# Nanobody design against a bacterial DUSAM domain-containing protein

The nanobody covers a mostly helical surface of its target, a bacterial DUSAM domain-containing protein. Methionine, leucine and aromatic side chains give this surface a nonpolar patch, with charged residues nearby.

Target sequence, possibly a single domain: MSEKIDWDPIRALARRVIREGAPLVLDDDVRALLRRTAREVGISDANAEQALSTEVGALELLRESSRRITDGSNRLMDALHRMYRHQKAGDFDSARQEMRDVLSVEVVPHYREVAEGQLEDLEDEP

Starting nanobody: QVQLQESGGGLVQPGGSLRLSCAASGFTLSDYSMSWVRQAPGEGREWVSYILDRAALSYYADSVKGRFTIARDNVKNTLYLLMDSLKSDDTAVYYCARGKKRPIVPFDDDGVDVWGQGTQVTVSS

Here is the predicted structure of the unmutated complex.
Amino acid sequence: MSEKIDWDPIRALARRVIREGAPLVLDDDVRALLRRTAREVGISDANAEQALSTEVGALELLRESSRRITDGSNRLMDALHRMYRHQKAGDFDSARQEMRDVLSVEVVPHYREVAEGQLEDLEDEP
Amino acid sequence: QVQLQESGGGLVQPGGSLRLSCAASGFTLSDYSMSWVRQAPGEGREWVSYILDRAALSYYADSVKGRFTIARDNVKNTLYLLMDSLKSDDTAVYYCARGKKRPIVPFDDDGVDVWGQGTQVTVSS
């Protein structure tokens, strides 16, 4: 399994193409990055390959992968902040619920693993 | 051996921009959660932005959302804080901080194991 996720390359590509308007040039390195990132954000290999068969599909794959990374990061980090505040206040039930709420909607495996790890850490609390 | 060195601070007018840099040595920056923390005179520390591990999970305090951007350059092993639309309330010493492996997010001093020296940002007309 992926032990270390590195989304700096996909974030750099998305910044250049989506935010700065550079063309998406589908060389072998970019195709590999898009395939790897798609898997990492929970997009099936079949859907990723279908997307990569056209320039429009590849751009859509980049956009969706980037959306999952950004939306999941915002959601998880906001929940971690609320969880921490609940923990400091001694409200461990609400702290655990913050992570359960993330898990109820999150599809990105890495974000799910973070939330699950926090729940495991909180099992020892009252 | 492990060090964080901030640079890029200075005096800027309201509405201006700055880029802070934090050069990391003795470790691979992307293996750790990193944060920018600021402290104005007589104030407590405020965690303004985080970037977690290689997944680049990022967070911004409400006071800086939409104006500040945290970024990494893994080739230079350097963390950045890109600050736009600066206000007088942004005047502070800005610190680069490396988070411990646990807790996963360095929300307070207990979560930080390495601090930089700080760089002064002053926003004044």

Residues are numbered sequentially along each chain, without an antibody numbering scheme. At the start, the binder's CDR2 loop gathers around target Met77, while CDR3 reaches along the same helix to target Tyr84 and Lys88. All structures and effects on binding come from computation, and none is measured. Each variant is compared with the reference, the best design up to that point.

## Phe107Ile and Gly111Asp

With isoleucine in place of Phe107 and aspartate in place of Gly111, the nanobody is more likely to bind, by the model. Ile107 keeps the phenylalanine's contacts with target His81 and Tyr84 and adds Arg85 and Lys88. Asp111 forms a salt bridge with target Lys88, where glycine has no lasting contact, and binder Lys65 pairs with target Asp78. Both fit and charge may contribute. This variant becomes the reference.

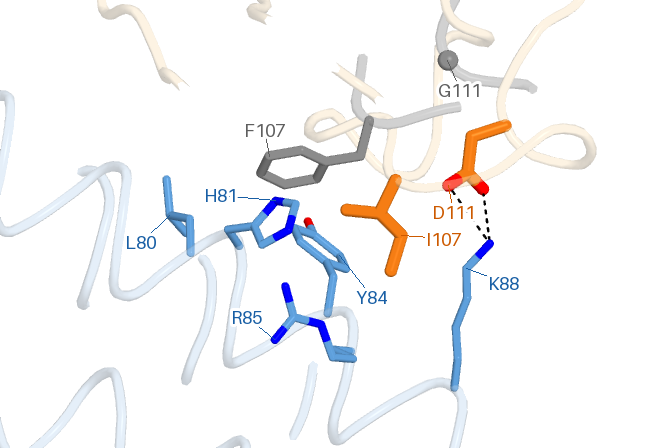
Binder changes Phe107Ile and Gly111Asp appear with old side chains in gray, new ones in orange, and target Leu80, His81, Tyr84, Arg85 and Lys88 in blue. Here and below, any dashes link polar atoms that lie close in one sampled model; the description keeps to bonds found in a majority of the models.

## Leu52His and Ile104Arg

Histidine in place of Leu52, with arginine in place of Ile104, is expected to hurt. His52 gives up leucine's contact with target Met77. Arg104 brings positive charge near target Lys88, which loses its bridge to binder Asp111. Lost packing, repulsion or both could be responsible.

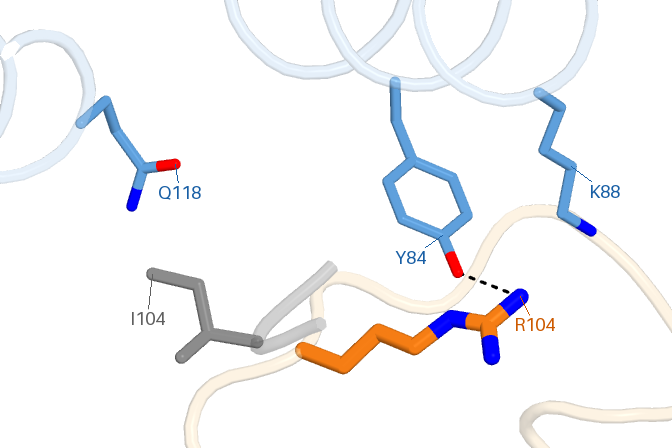
Binder change Ile104Arg is shown with target Tyr84, Lys88 and Gln118.

## Tyr50Phe, Asp108Tyr and Asp111Ala

Phenylalanine in place of Tyr50, tyrosine in place of Asp108 and alanine in place of Asp111 make binding less likely, by the model. Phe50 still meets target Met77 but lacks the hydroxyl that bonds to target His81. Both salt bridges to target Lys88 disappear, and Tyr108 lies against target Gln87 in a shifted pose. The new contacts apparently cannot repay these polar losses.

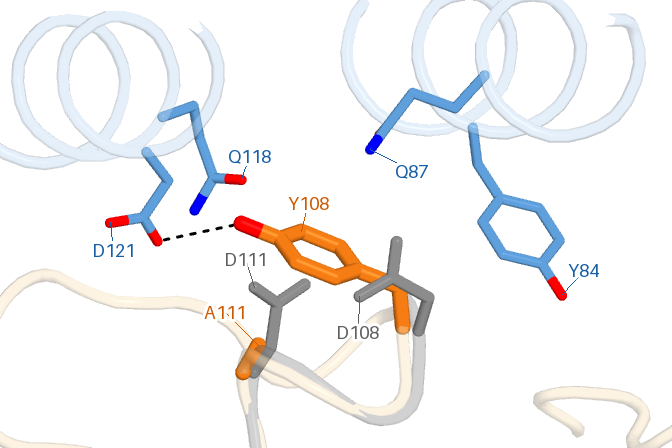
Binder changes Asp108Tyr and Asp111Ala appear with target Tyr84, Gln87, Gln118 and Asp121, the old binder overlaid on the new pose.

## Leu57Asn, Pro103Trp and Asp108Gln

Asparagine in place of Leu57, tryptophan in place of Pro103 and glutamine in place of Asp108 are together expected to hurt. Asn57 adds hydrogen bonds to target Ser73 and Tyr111, but Trp103 only grazes target Tyr84, on which proline rests. Neutral Gln108 touches target Lys88 without a salt bridge, and the binder shifts. Extra hydrogen bonds need not improve an interface, since polar groups must shed water to form them.

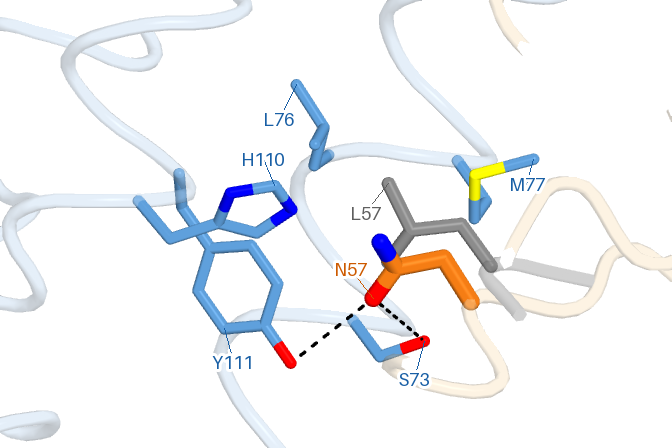
Binder change Leu57Asn is drawn with target Ser73, Leu76, Met77, His110 and Tyr111.

## Ser30Asp, Ala55Ser and Ile104Leu

Aspartate in place of Ser30, serine in place of Ala55 and leucine in place of Ile104 are together expected to help. Asp30 gives CDR1 a new salt bridge to target Lys4. Ser55 loses alanine's contact with target His110, and Leu104, like isoleucine, only brushes target Tyr84 and Gln118. The bridge is a plausible cause, though it is not tested alone. All three changes enter the reference.

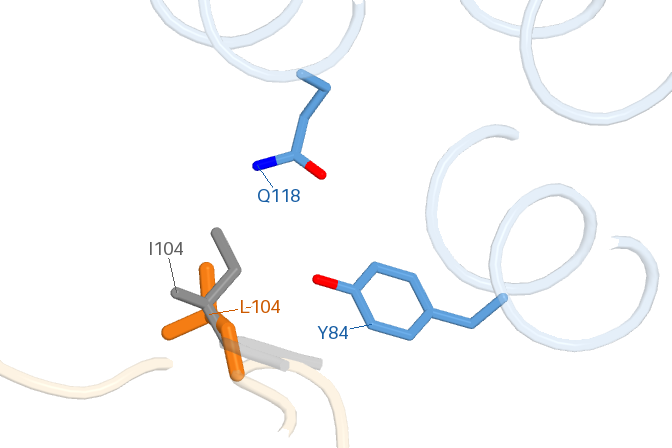
Binder change Ile104Leu is shown with target Tyr84 and Gln118.

## Leu52Ile and Ile107Asp

With isoleucine in place of Leu52 and aspartate in place of Ile107, binding is far less likely, by the model. Ile52 retains contact with target Met77. Asp107 bridges to target Arg85 and Lys88 but leaves target His81, and the pose moves. This suggests that charge pairing is a poor substitute for isoleucine's broad packing.

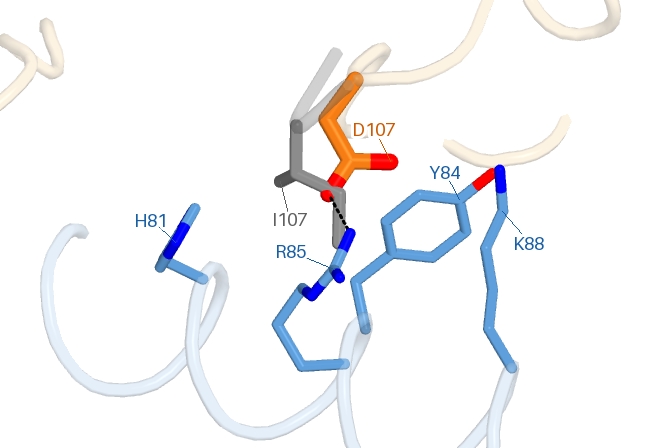
Binder change Ile107Asp appears with target His81, Tyr84, Arg85 and Lys88.

## Tyr59Leu and Pro103Tyr

Leucine in place of Tyr59, with tyrosine in place of Pro103, is expected to hurt. Tyr59 spans target Met77, Asp78 and His81, whereas leucine reaches only Met77. Tyr103 gains a backbone hydrogen bond with target Tyr84 and touches target Val114. However, the binder repositions, and the links from its Tyr50 to target His81 and its Lys65 to target Asp78 break, perhaps outweighing those gains.

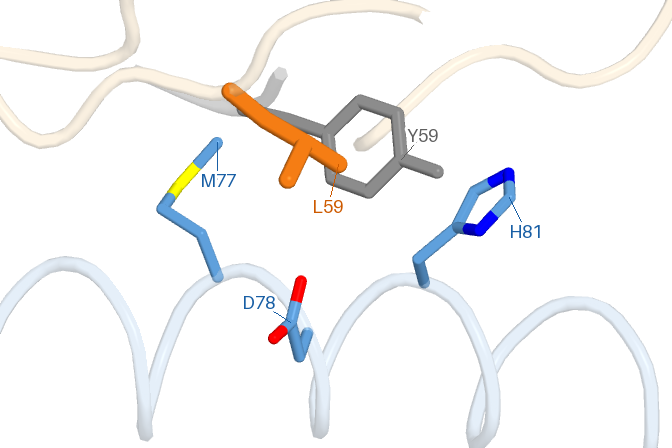
Binder change Tyr59Leu is drawn with target Met77, Asp78 and His81.

## Arg54Gln, Leu57Ile and Asp108Met

Glutamine in place of Arg54, isoleucine in place of Leu57 and methionine in place of Asp108 leave the nanobody far less likely to bind, by the model. In the reference, Leu57 nestles among target Ser73, Leu76, Met77 and Tyr111, and Asp108 pairs with target Lys88. Methionine cannot supply that charge, but the variant has no reliably predicted placement, so contacts cannot explain the result.

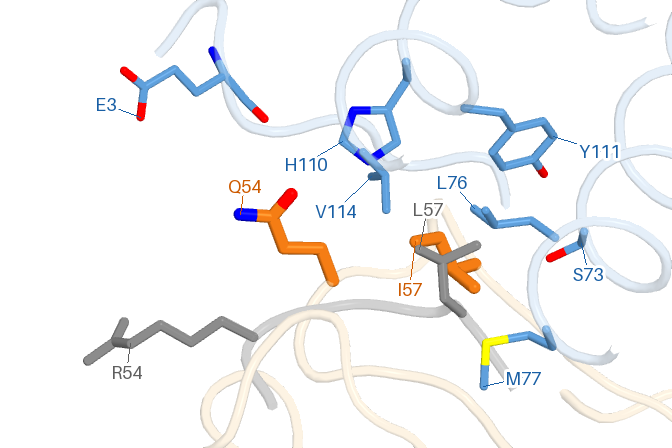
Binder changes Leu57Ile and Arg54Gln appear with target residues including Glu3, Ser73, Leu76, Met77 and Tyr111.

## Arg102Gly and Asp110Glu

Glycine in place of Arg102, with glutamate in place of Asp110, is expected to help. Neither original residue holds a target contact, nor does Gly102, and Glu110 only skims target Lys88. Binder Leu104, however, now settles against target Leu80 and Gln118, so the benefit may come indirectly through the shape of CDR3. Both changes are carried forward.

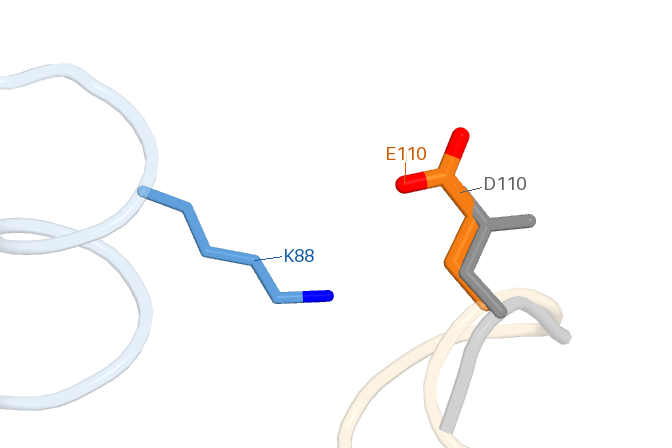
Binder change Asp110Glu is shown with target Lys88.

## Tyr50Phe and Asp108Tyr

Phenylalanine in place of Tyr50 and tyrosine in place of Asp108 are expected to hurt greatly. Phe50 again forfeits the hydrogen bond to target His81. Tyr108 lies against target Tyr84 and Lys88 but cannot form a salt bridge, and binder Asp111, although retained this time, loses its own. Aromatic contact seems not to compensate.

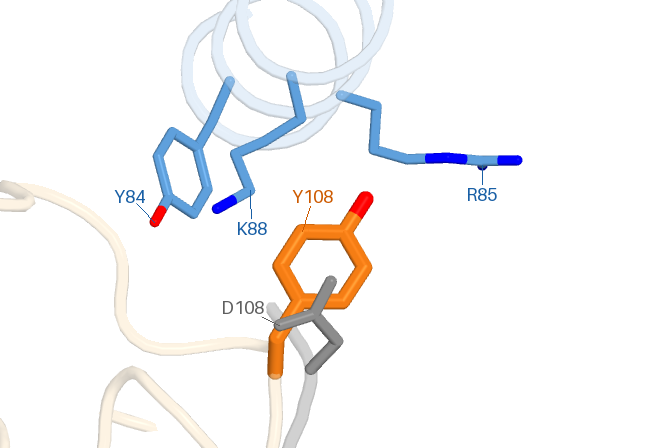
Binder change Asp108Tyr appears with target Tyr84, Arg85 and Lys88.

## Asp53Arg and Ala56Pro

With arginine in place of Asp53 and proline in place of Ala56, the variant is less likely to bind, by the model. Neither residue at binder position 53 engages the target steadily, while Pro56 gains contacts with target Ile5 and Trp7. The cost may lie elsewhere, as binder Tyr59 parts from target Asp78 and binder Leu104 from target Leu80.

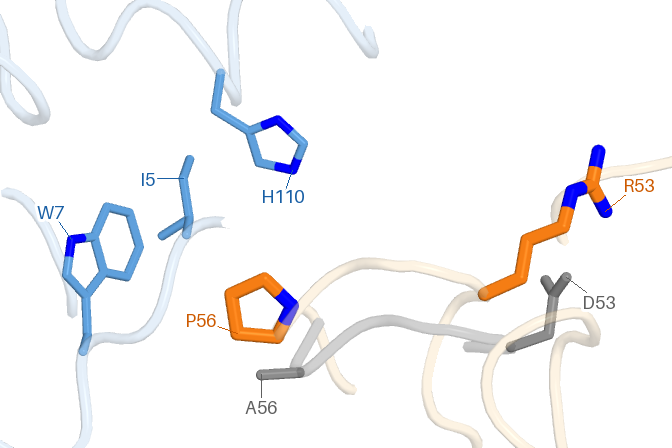
Binder changes Ala56Pro and Asp53Arg are drawn with target Ile5, Trp7 and His110.

## Leu52Tyr and Ile107Tyr

Tyrosine in place of both Leu52 and Ile107 is expected to hurt severely. Tyr52 still touches target Met77, but Tyr107 trades isoleucine's packing along the helix for a hydrogen bond to target Arg85. The pose shifts, and binder Tyr59 and Lys65 lose target Asp78. One or both rings may be too bulky.

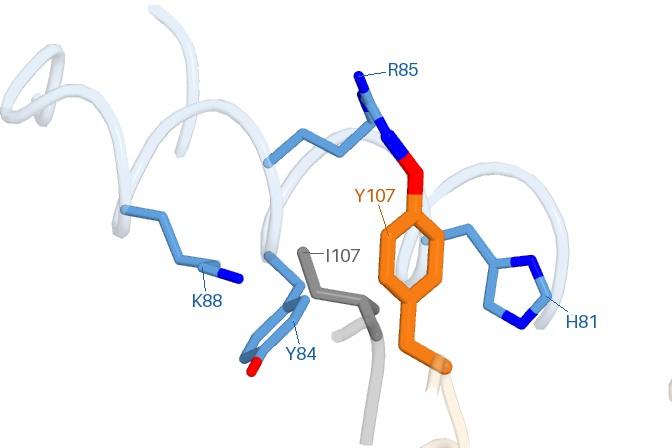
Binder change Ile107Tyr is shown with target His81, Tyr84, Arg85 and Lys88.

## Tyr59Asn and Pro103Ile

Asparagine in place of Tyr59 and isoleucine in place of Pro103 make binding much less likely, by the model. Asn59 touches target Asn74 and Met77 but loses Asp78 and His81, while Ile103 keeps little of proline's contact with target Tyr84. As with leucine, a smaller residue at binder position 59 seems unable to cover the same surface.

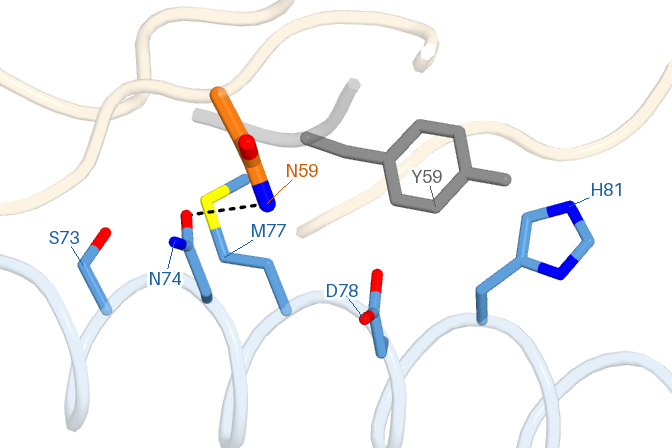
Binder change Tyr59Asn appears with target Ser73, Asn74, Met77, Asp78 and His81.

## Arg54Gly, Ala56Pro and Pro103Arg

Glycine in place of Arg54, proline in place of Ala56 and arginine in place of Pro103 are expected to hurt greatly. Gly54 loses only a marginal contact with target Lys4, and Pro56 again meets target Ile5 and Trp7. Arg103 replaces packing against target Tyr84 with positive charge near target Lys88, a probable liability that echoes Arg104 in the earlier variant.

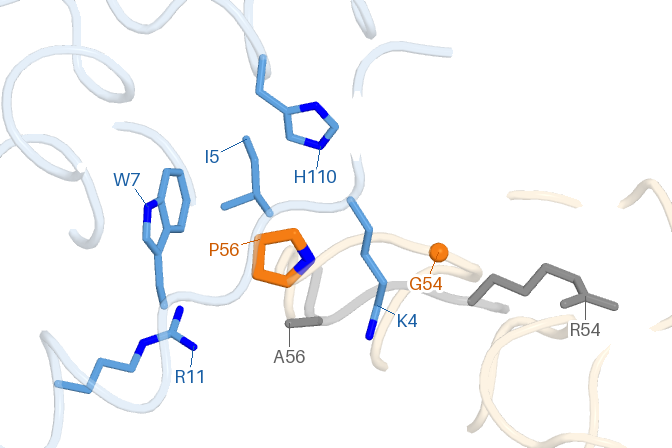
Binder changes Ala56Pro and Arg54Gly are drawn with target Lys4, Ile5, Trp7, Arg11 and His110.

## Ile107Glu and Asp108Glu

With glutamate in place of both Ile107 and Asp108, the nanobody is far less likely to bind, by the model. Glu107 hydrogen-bonds to target His81 but gives up Tyr84, Arg85 and Lys88. Glu108 preserves a bridge to target Lys88, while binder Asp111 loses its own in the altered pose. Added negative charge again appears unable to replace nonpolar fit.

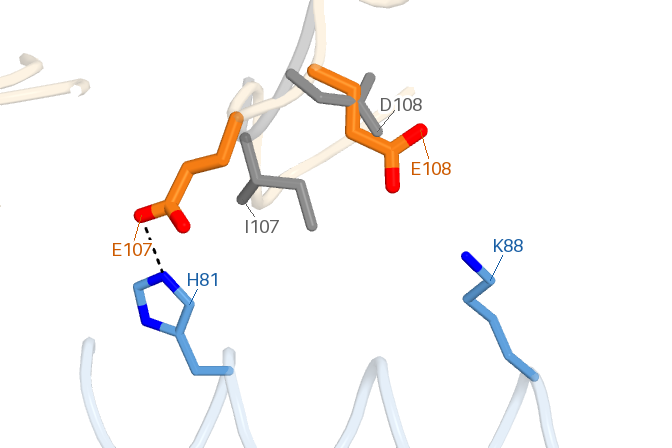
Binder changes Ile107Glu and Asp108Glu appear with target His81 and Lys88, the old binder overlaid on the new pose.

## The combined changes

The best design is the variant that introduces Gly102 and Glu110, and it also carries Asp30, Ser55, Leu104, Ile107 and Asp111. By the model, it is far more likely to bind than the starting nanobody, and its interface is predicted with confidence.

Final nanobody: QVQLQESGGGLVQPGGSLRLSCAASGFTLDDYSMSWVRQAPGEGREWVSYILDRSALSYYADSVKGRFTIARDNVKNTLYLLMDSLKSDDTAVYYCARGKKGPLVPIDDEDVDVWGQGTQVTVSS

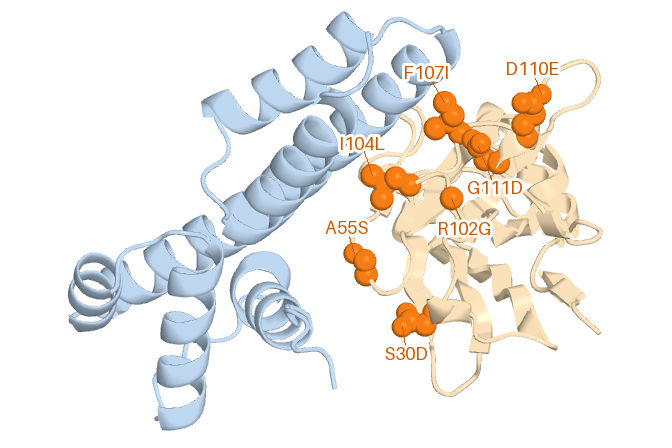
The whole final complex shows the target in pale blue and the binder in pale orange, with side chains that differ from the start as orange spheres.

## What this target wants from a binder

The predictions favor nonpolar coverage of the target helix from Met77 to Lys88. Binder Tyr50, Leu52, Leu57 and Tyr59 surround target Met77, and both tyrosines also engage target His81. In CDR3, aliphatic Pro103, Leu104, Val105 and Ile107 together cover target Leu80, His81 and Tyr84.

Around this core, they favor complementary charges: binder Asp108 and Asp111 at target Lys88, binder Asp30 at target Lys4, and the binder's framework Lys65 at target Asp78.

They disfavor binders with arginine at 103 or 104, acidic or aromatic residues at 107, an uncharged residue at 108, smaller side chains at 59, or phenylalanine at 50. Because every variant combines changes, each preference is an inference. Overall, the predictions favor adding contacts only where the existing packing and salt bridges survive.